# Side-chain swaps in a minibinder against Neorickettsia HU

The target is the DNA-binding protein HU from Neorickettsia.

Target sequence: MKNVDLINVVAEGASISKGHAKRAINALYEYIYESLKRRKSIRIPKIGTLSVVKKKATTYCDPKTKQMVRQAETERVKFTISSVVKGDLRSGS

Starting minibinder: SHAAWAIAILKVIFLTLIEEVKRVERELIEENLKQVPSPKGRKKFKKKLEKDMERDIAKMKRDMALVVEYIKRKL

Predicted starting complex, target first:
């Protein structure tokens, strides 16, 4: 879905101008970005959680230089579906 | 119409989450590349990290699609 489509959806659904919808969407973008930069979880009750998780630091040998290289701890973003959603889908319905 | 609008807003939220995840992941990749001294090593490691990011994003999209289906059934 393109950004223009997102603006139109919000504007029409909330009966607000496209300008107001754009500002609301941009505020959401910044909230998510800043939260992830600070390593804060973003919880959406009954839906899921967006978080930053750590991958353990490793050491490997560079095959070209034959030098041991310490690869620092890396971080990745993870989305975890709520257990409520997983349980409901698994049990069918 | 309330149900259709609610699903549309949920999709807006998920697309926004994905775009900001991509933004953060690209920054993390660049930080990790600074640790590799060889230019050829950095190119190879970047390709691996980008492939990992693409796989993670694809999984997020699949999981988010499951959430959308759950919400549709509840509305």
């Amino acid at each position: 879905m393109k950004n223009v489509d997102l603006i139109n959806v919000v504007a029409e659904g909330a009966s607000i101008s496209k300008g107001h919808a754009k500002r609301a969407i941009n505020a959401l973008y910044e909230y998510i970005y800043e939260s992830l930069k600070r390593r804060k979880s973003i919880r959406i009750p009954k839906i899921g959680t967006l978080s930053v998780v750590k991958k353990k630091a490793t050491t490997y040998c560079d095959p070209k230089t034959k030098q041991m290289v310490r690869q620092a701890e890396t971080e990745r973003v993870k989305f975890t579906i709520s257990s409520v959603v997983k349980g409901d889908l698994r049990s069918g319905s | 119409s309330h149900a259709a609008w609610a699903i549309a807003i949920l999709k807006v939220i998920f697309l926004t989450l994905i775009e900001e995840v991509k933004r953060v992941e690209r920054e993390l990749i660049e930080e990790n590349l600074k640790q590799v001294p060889s230019p050829k090593g950095r190119k190879k490691f970047k390709k691996k990290l980008e492939k990992d990011m693409e796989r993670d994003i694809a999984k997020m999209k699949r999981d988010m699609a499951l959430v959308v289906e759950y919400i549709k059934r509840k509305l």

All structures and binding effects here are model predictions, so experiments might show something different.

## Trial 1: Ile71→Phe

Placed in the starting design, Ile71→Phe is predicted to favor binding. Ile71, on the binder's second helix, has no lasting contact with the target, whereas Phe71 lies against the target's Lys46 and Ile47. Binder Leu10 now meets Ile47 too. The larger ring probably reaches a nonpolar surface that isoleucine falls short of. This variant becomes the working design.

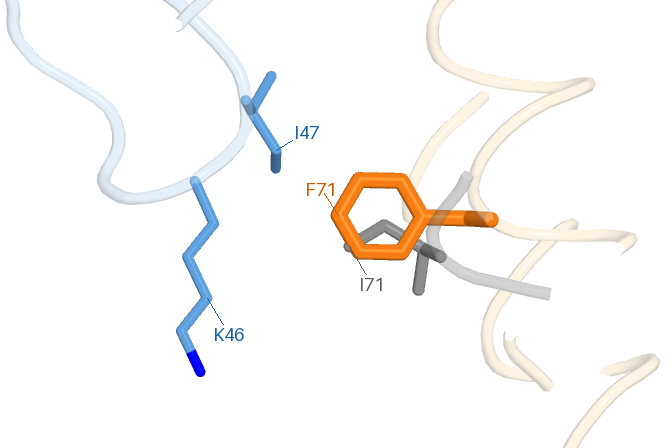
Ile71→Phe, with the old side chain in gray, the new one in orange, and target Lys46 and Ile47 in blue. These views use one predicted model apiece and draw its polar contacts as dashes; the text counts only contacts that most of the models share.

## Trial 2: Asp63→Ile

With Asp63→Ile, the binder is predicted to bind more weakly than the working design. Either side chain on the second helix rests on target Phe79 and Ile81, so a nonpolar residue looks reasonable. It finds no new partner, however, and nearby binder Val67 loses target Ile47 and Val85. The branched side chain may disturb how the helix sits. Asp63 stays.

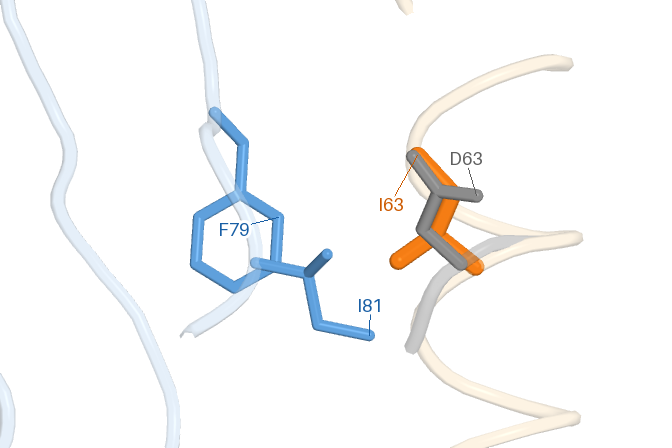
Asp63→Ile beside target Phe79 and Ile81.

## Trial 3: Leu17→Ile

Against the working design, Leu17→Ile comes out equivalent in predicted binding. Leu17, on the first helix, touches target Ile32 and Leu50, while isoleucine keeps only Leu50. Binder Thr16 and Val21 also lose some packing. The contacts do not explain why these losses cost so little. The swap is set aside.

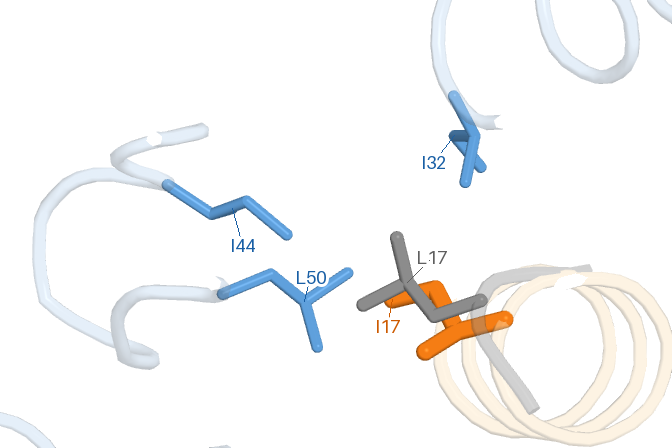
Leu17→Ile among target Ile32, Ile44 and Leu50.

## Trial 4: Glu20→Trp + Lys48→Asn

Applying Glu20→Trp + Lys48→Asn yields a looser predicted binder. On the first helix, Glu20 lies against target Tyr29 and Ile32; tryptophan trades Ile32 for Tyr33, and binder Trp5, Ile9 and Thr16 lose contacts. On the second helix, Asn48 gives up lysine's hydrogen bond to target Gln71. The bulky ring may displace the first helix, but either swap could be responsible. Neither is kept.

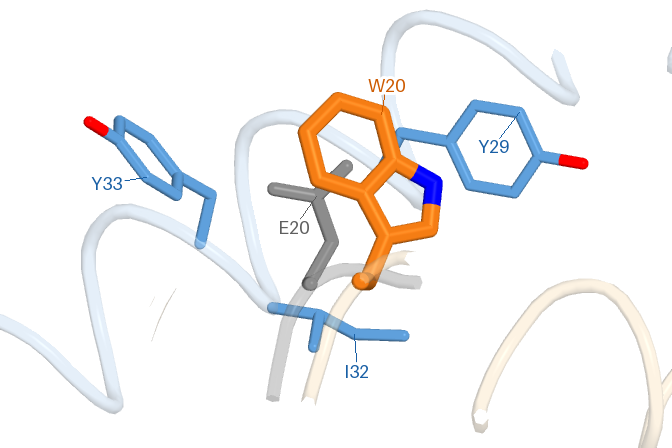
Glu20→Trp with target Tyr29, Ile32 and Tyr33.

## Trial 5: Lys48→Leu + Arg73→His

In the working design, Lys48→Leu + Arg73→His seems inconsequential for predicted binding. These second-helix swaps remove, respectively, a hydrogen bond to target Gln71 and a salt bridge to target Asp88. Binder Tyr70 picks up a hydrogen bond to Asp88, which may compensate. Polar contacts also often add little where water competes for them. The working design is unchanged.

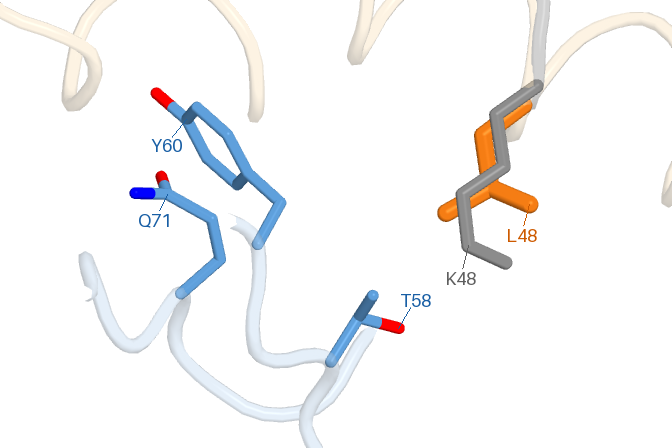
Lys48→Leu near target Thr58, Tyr60 and Gln71.

## Trial 6: Arg73→Ser

Evaluated alone, Arg73→Ser gives a binder expected to bind about as strongly as the working design. Again the salt bridge to target Asp88 disappears, and again binder Tyr70 forms a hydrogen bond to that aspartate. Together with the previous trial, this suggests that the arginine is dispensable. With no gain from serine, Arg73 remains.

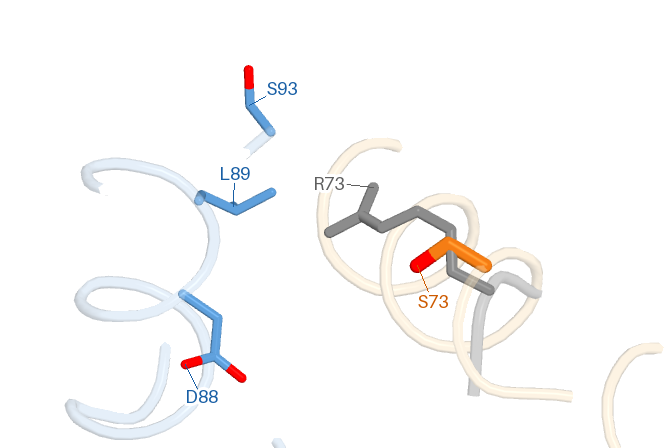
Arg73→Ser near target Asp88, Leu89 and Ser93.

## Trial 7: Trp5→Lys + Asn32→Ala

Compared with the working design, Trp5→Lys + Asn32→Ala is stronger in predicted binding. Toward opposite ends of the first helix, Trp5 rests on target Gly13 and Asn32 on target Thr74. Their replacements only graze the target, at Val9 and Thr74.

Binder Glu31 gains a salt bridge to target Arg39, but also approaches the like charge of target Glu75, so the contacts offer no clear explanation. Alanine favors a helix more than asparagine does, which might help, although neither swap is tested alone. Both enter the working design.

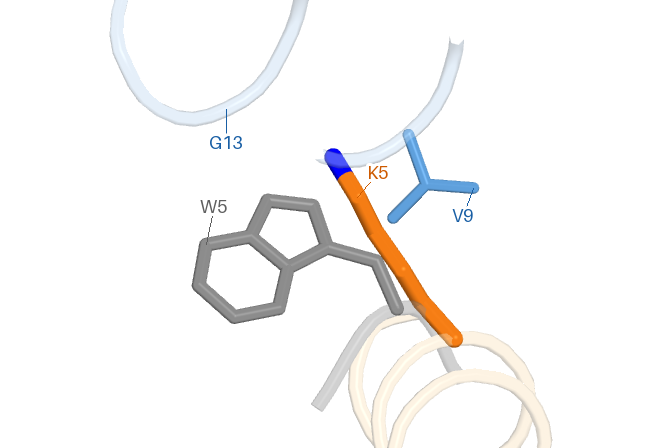
Trp5→Lys beside target Val9 and Gly13.

## Trial 8: Glu25→Asn

Introducing Glu25→Asn yields a binder modelled as equivalent to the working design. Glu25, on the first helix, leans on target Val77 and hydrogen-bonds to its backbone. The shorter asparagine hardly reaches it, while binder Met53 gains contact with target Arg76. That hydrogen bond therefore appears nonessential. The swap is not carried forward.

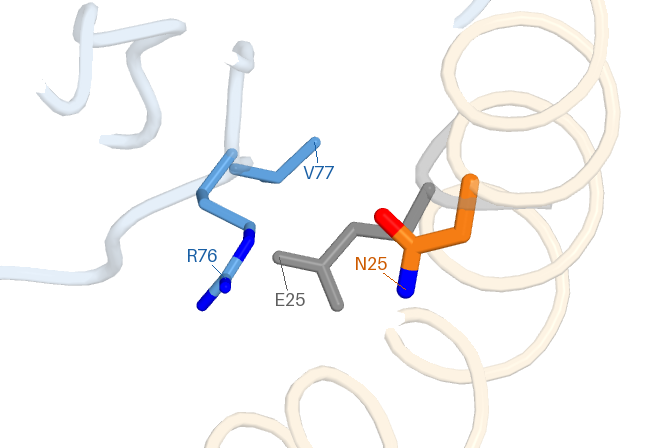
Glu25→Asn next to target Arg76 and Val77.

## Trial 9: Val21→Trp + Arg23→Met

The predictions suggest that Val21→Trp + Arg23→Met, placed in the working design, is highly unfavorable to binding. In the middle of the first helix, Val21 touches target Val77, while tryptophan spreads across Leu50, Val77, Lys78 and Phe79 on the target's strands. Met23 keeps arginine's contact with target Tyr33 but loses its salt bridge to target Glu30. The bridge from binder Glu31 to target Arg39 also goes.

Touching more residues need not mean fitting better: the ring may act as a wedge in a space suited to valine. Its effect cannot be separated from that of the lost charge, and both swaps are dropped.

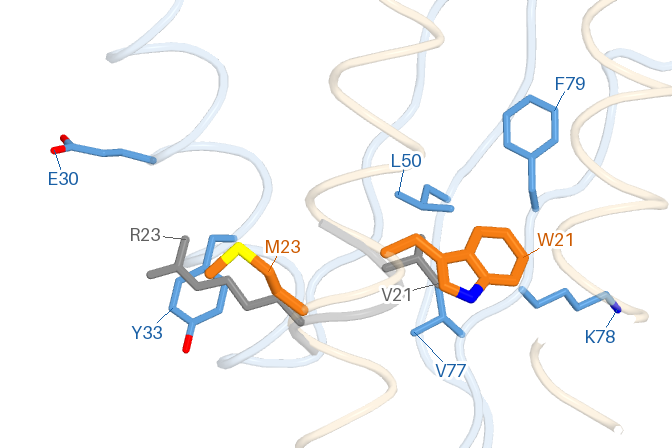
Val21→Trp + Arg23→Met with target Glu30, Tyr33, Leu50, Val77, Lys78 and Phe79.

## Trial 10: Leu15→Ile + Glu20→Gln

With Leu15→Ile + Glu20→Gln, the binder is predicted to bind more strongly than the working design. On the first helix, Leu15 only brushes target Met1, whereas Ile15 settles against both Met1 and Leu6. Gln20 keeps glutamate's partners, target Tyr29 and Ile32, without bringing a charge to that largely nonpolar patch. Closer packing, removal of the charge, or both could account for the gain. The pair joins the working design.

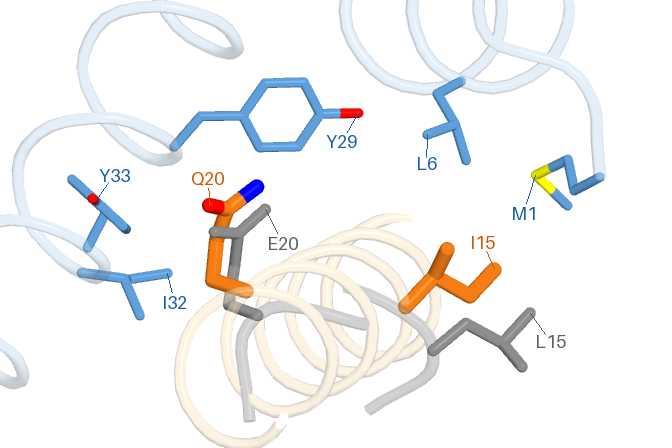
Leu15→Ile + Glu20→Gln with target Met1, Leu6, Tyr29, Ile32 and Tyr33.

## Trial 11: Leu28→Tyr + Tyr70→His

Set against the working design, Leu28→Tyr + Tyr70→His is equivalent in computed binding. Leu28, on the first helix, touches target Glu75. Tyrosine adds target Arg39 and Val52, plus a hydrogen bond to the backbone of target Leu36. On the second helix, His70 loses target Val84, keeps Val85 and Asp88, and hydrogen-bonds to the latter. The effects may cancel, or both may be small. Neither swap is adopted.

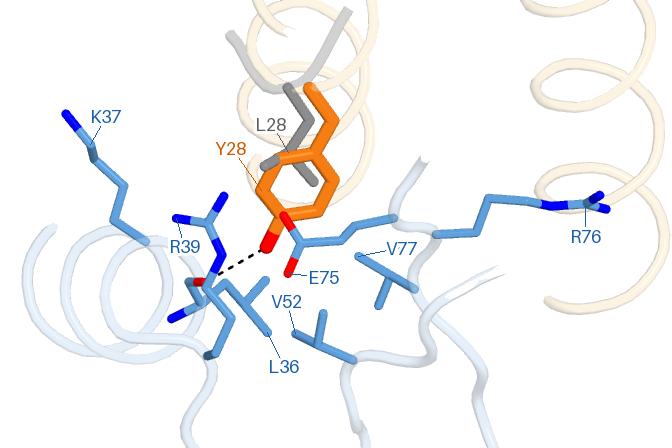
Leu28→Tyr among target residues including Leu36, Arg39, Val52 and Glu75.

## Trial 12: Asp52→Trp + Asp63→Ile

Applied to the second helix, Asp52→Trp + Asp63→Ile yields a binder expected to hold the target more loosely. Asp52 lies against target Arg76, while tryptophan leaves it and merely skims target Gln71. Ile63 retains target Phe79 and Ile81, but binder Val67 again loses target Ile47 and Val85. The echo of trial 2 suggests that Ile63 contributes to the decline; the share of Trp52 is unknown. Both aspartates stay.

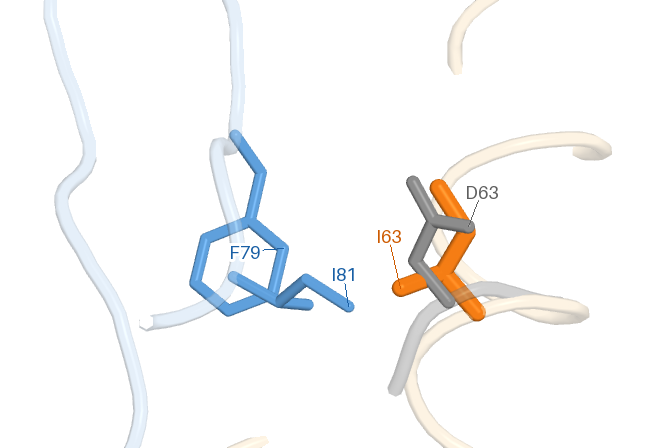
Asp63→Ile with target Phe79 and Ile81.

## Trial 13: Asp52→Gln

Asp52→Gln seems to make little difference to the working design's predicted binding. Glutamine lies against target Arg76 just as aspartate does, and binder Glu31 gains a salt bridge to target Lys37. A negative charge at position 52 is apparently optional, even next to an arginine. The working design keeps Asp52.

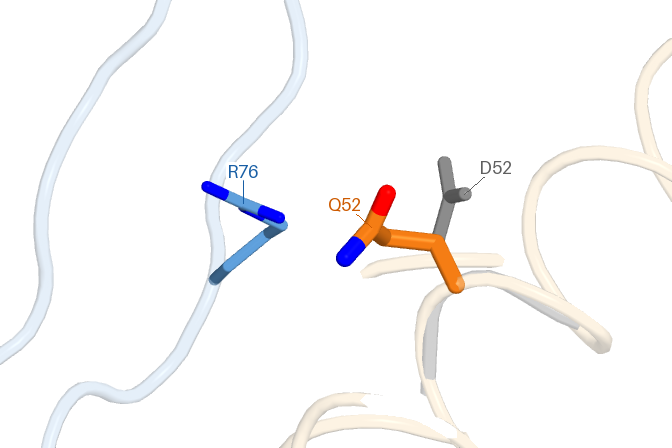
Asp52→Gln beside target Arg76.

## Trial 14: Val12→Ile + Glu25→Lys

Evaluated together, Val12→Ile + Glu25→Lys give weaker predicted binding than the working design. Val12, on the first helix, nestles among target Leu6, Val9 and Val10. Isoleucine instead meets target Met1 and Leu6, and binder Ile15 loses its own contact with Leu6. Lys25 still touches target Val77 but lacks the backbone hydrogen bond.

Since Asn25 loses that bond without penalty, crowding at position 12 or the positive charge at position 25 is a likelier cause. Both swaps are discarded.

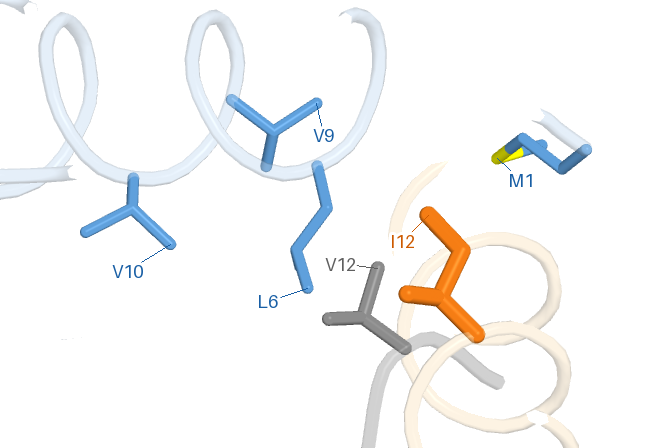
Val12→Ile among target Met1, Leu6, Val9 and Val10.

## Trial 15: Leu28→Phe + Phe71→Ile

Relative to the working design, Leu28→Phe + Phe71→Ile is about equal in modelled binding. Phe28 keeps target Glu75 and adds target Arg39 and Val52, while Ile71 lets go of target Lys46 and Ile47. Given trial 1, a gain at position 28 may be offsetting a loss at position 71, though Phe28 is not tested alone. Leu28 and Phe71 remain.

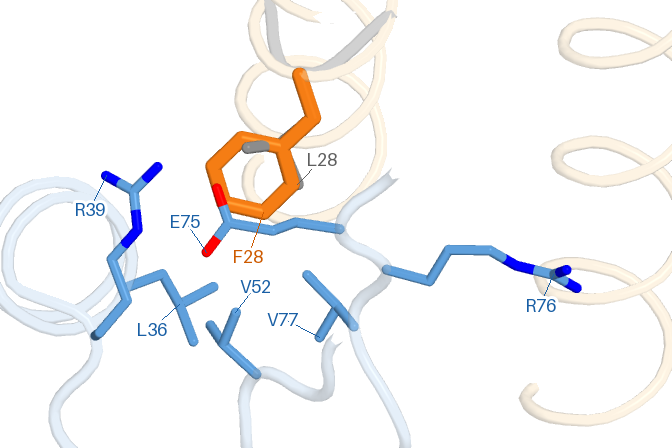
Leu28→Phe among target residues including Arg39, Val52 and Glu75.

## Trial 16: Leu66→Val

Making the Leu66→Val swap yields a binder predicted to match the working design. Leu66, on the second helix, touches target Leu89. Valine keeps that contact and adds target Ile81, while binder Tyr70 loses target Val84. This site seems to accept either nonpolar side chain, and leucine is retained.

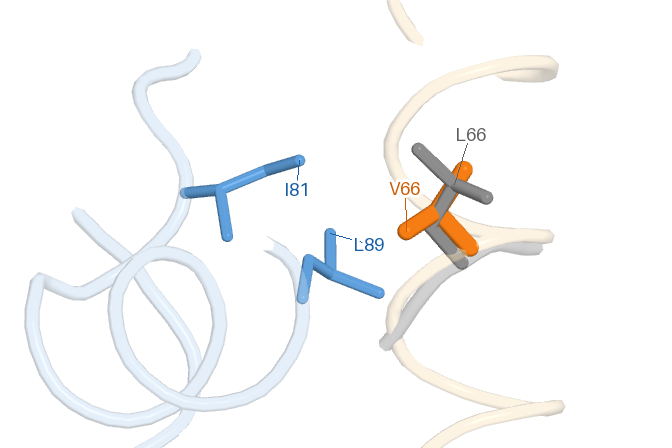
Leu66→Val beside target Ile81 and Leu89.

## Trial 17: Gln20→Ala

Placed in the working design, Gln20→Ala appears favorable to predicted binding. Although smaller, alanine keeps target Tyr29 and Ile32 and adds Tyr33. Along the same helix, binder Val12, Ile13 and Glu19 gain contacts with target Ile25, Leu28 and Tyr29, respectively, though binder Leu10 loses target Ile47.

A small, nonpolar, helix-favoring residue probably lets the binder sit closer. That reading also fits the weaker prediction for the pair containing Trp20 and the stronger one for the pair that removes the charge of Glu20. Ala20 is kept.

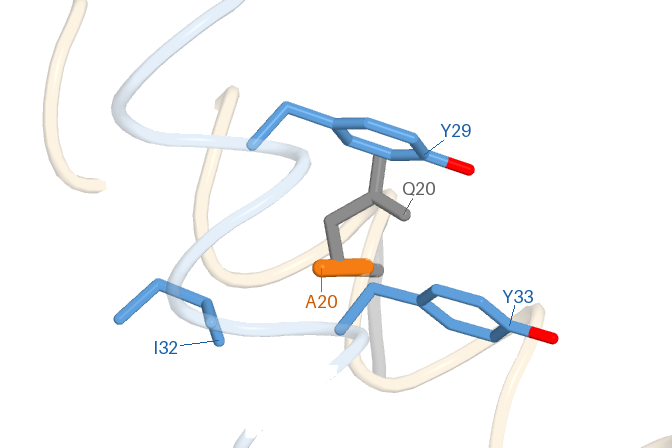
Gln20→Ala with target Tyr29, Ile32 and Tyr33.

## The resulting design

The best design overall carries Trp5→Lys + Leu15→Ile + Glu20→Ala + Asn32→Ala + Ile71→Phe. It is predicted to bind far better than the start, and its interface is modelled with confidence.

Final sequence: SHAAKAIAILKVIFITLIEAVKRVERELIEEALKQVPSPKGRKKFKKKLEKDMERDIAKMKRDMALVVEYFKRKL

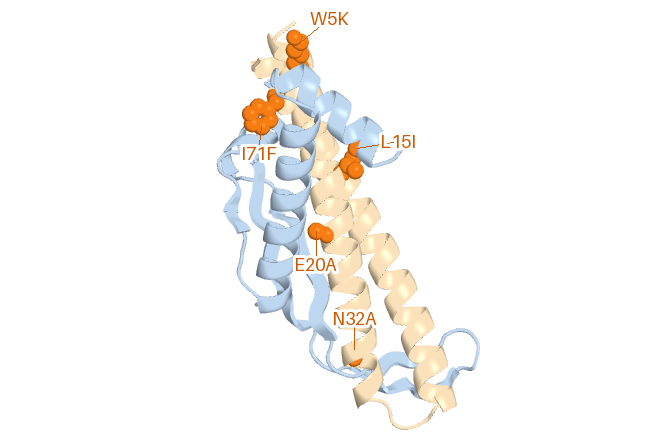
The whole final complex, with the target in pale blue, the binder in pale orange, and side chains that differ from the start as orange spheres.

## What this target wants from a binder

The predictions favor a closely fitted, largely nonpolar face built from two helices. On the first, binder Val12, Ile15, Thr16, Leu17 and Ala20 cover the target's helical surface around Leu6, Leu28, Tyr29 and Ile32, while compact Val21 and Val24 meet target Val77. Position 20 does best small and uncharged.

On the second helix, binder Met60, Asp63, Met64 and Val67 cover the patch around target Phe79 and Ile81, and an aromatic ring at position 71 is favored for reaching target Ile47. Ala20 and Phe71 each have support from a lone swap, whereas Lys5, Ile15 and Ala32 are supported only as members of pairs.

The polar contacts of binder positions 25, 48 and 73 appear replaceable, and positions 28, 52, 66 and 70 tolerate some change. The predictions argue against isoleucine at 63 and, from paired swaps only, against tryptophan at 20, isoleucine at 12 with lysine at 25, and above all tryptophan at 21 with methionine at 23. Overall, they favor adding bulk where a side chain falls short of the target and keeping residues compact where the surfaces already meet.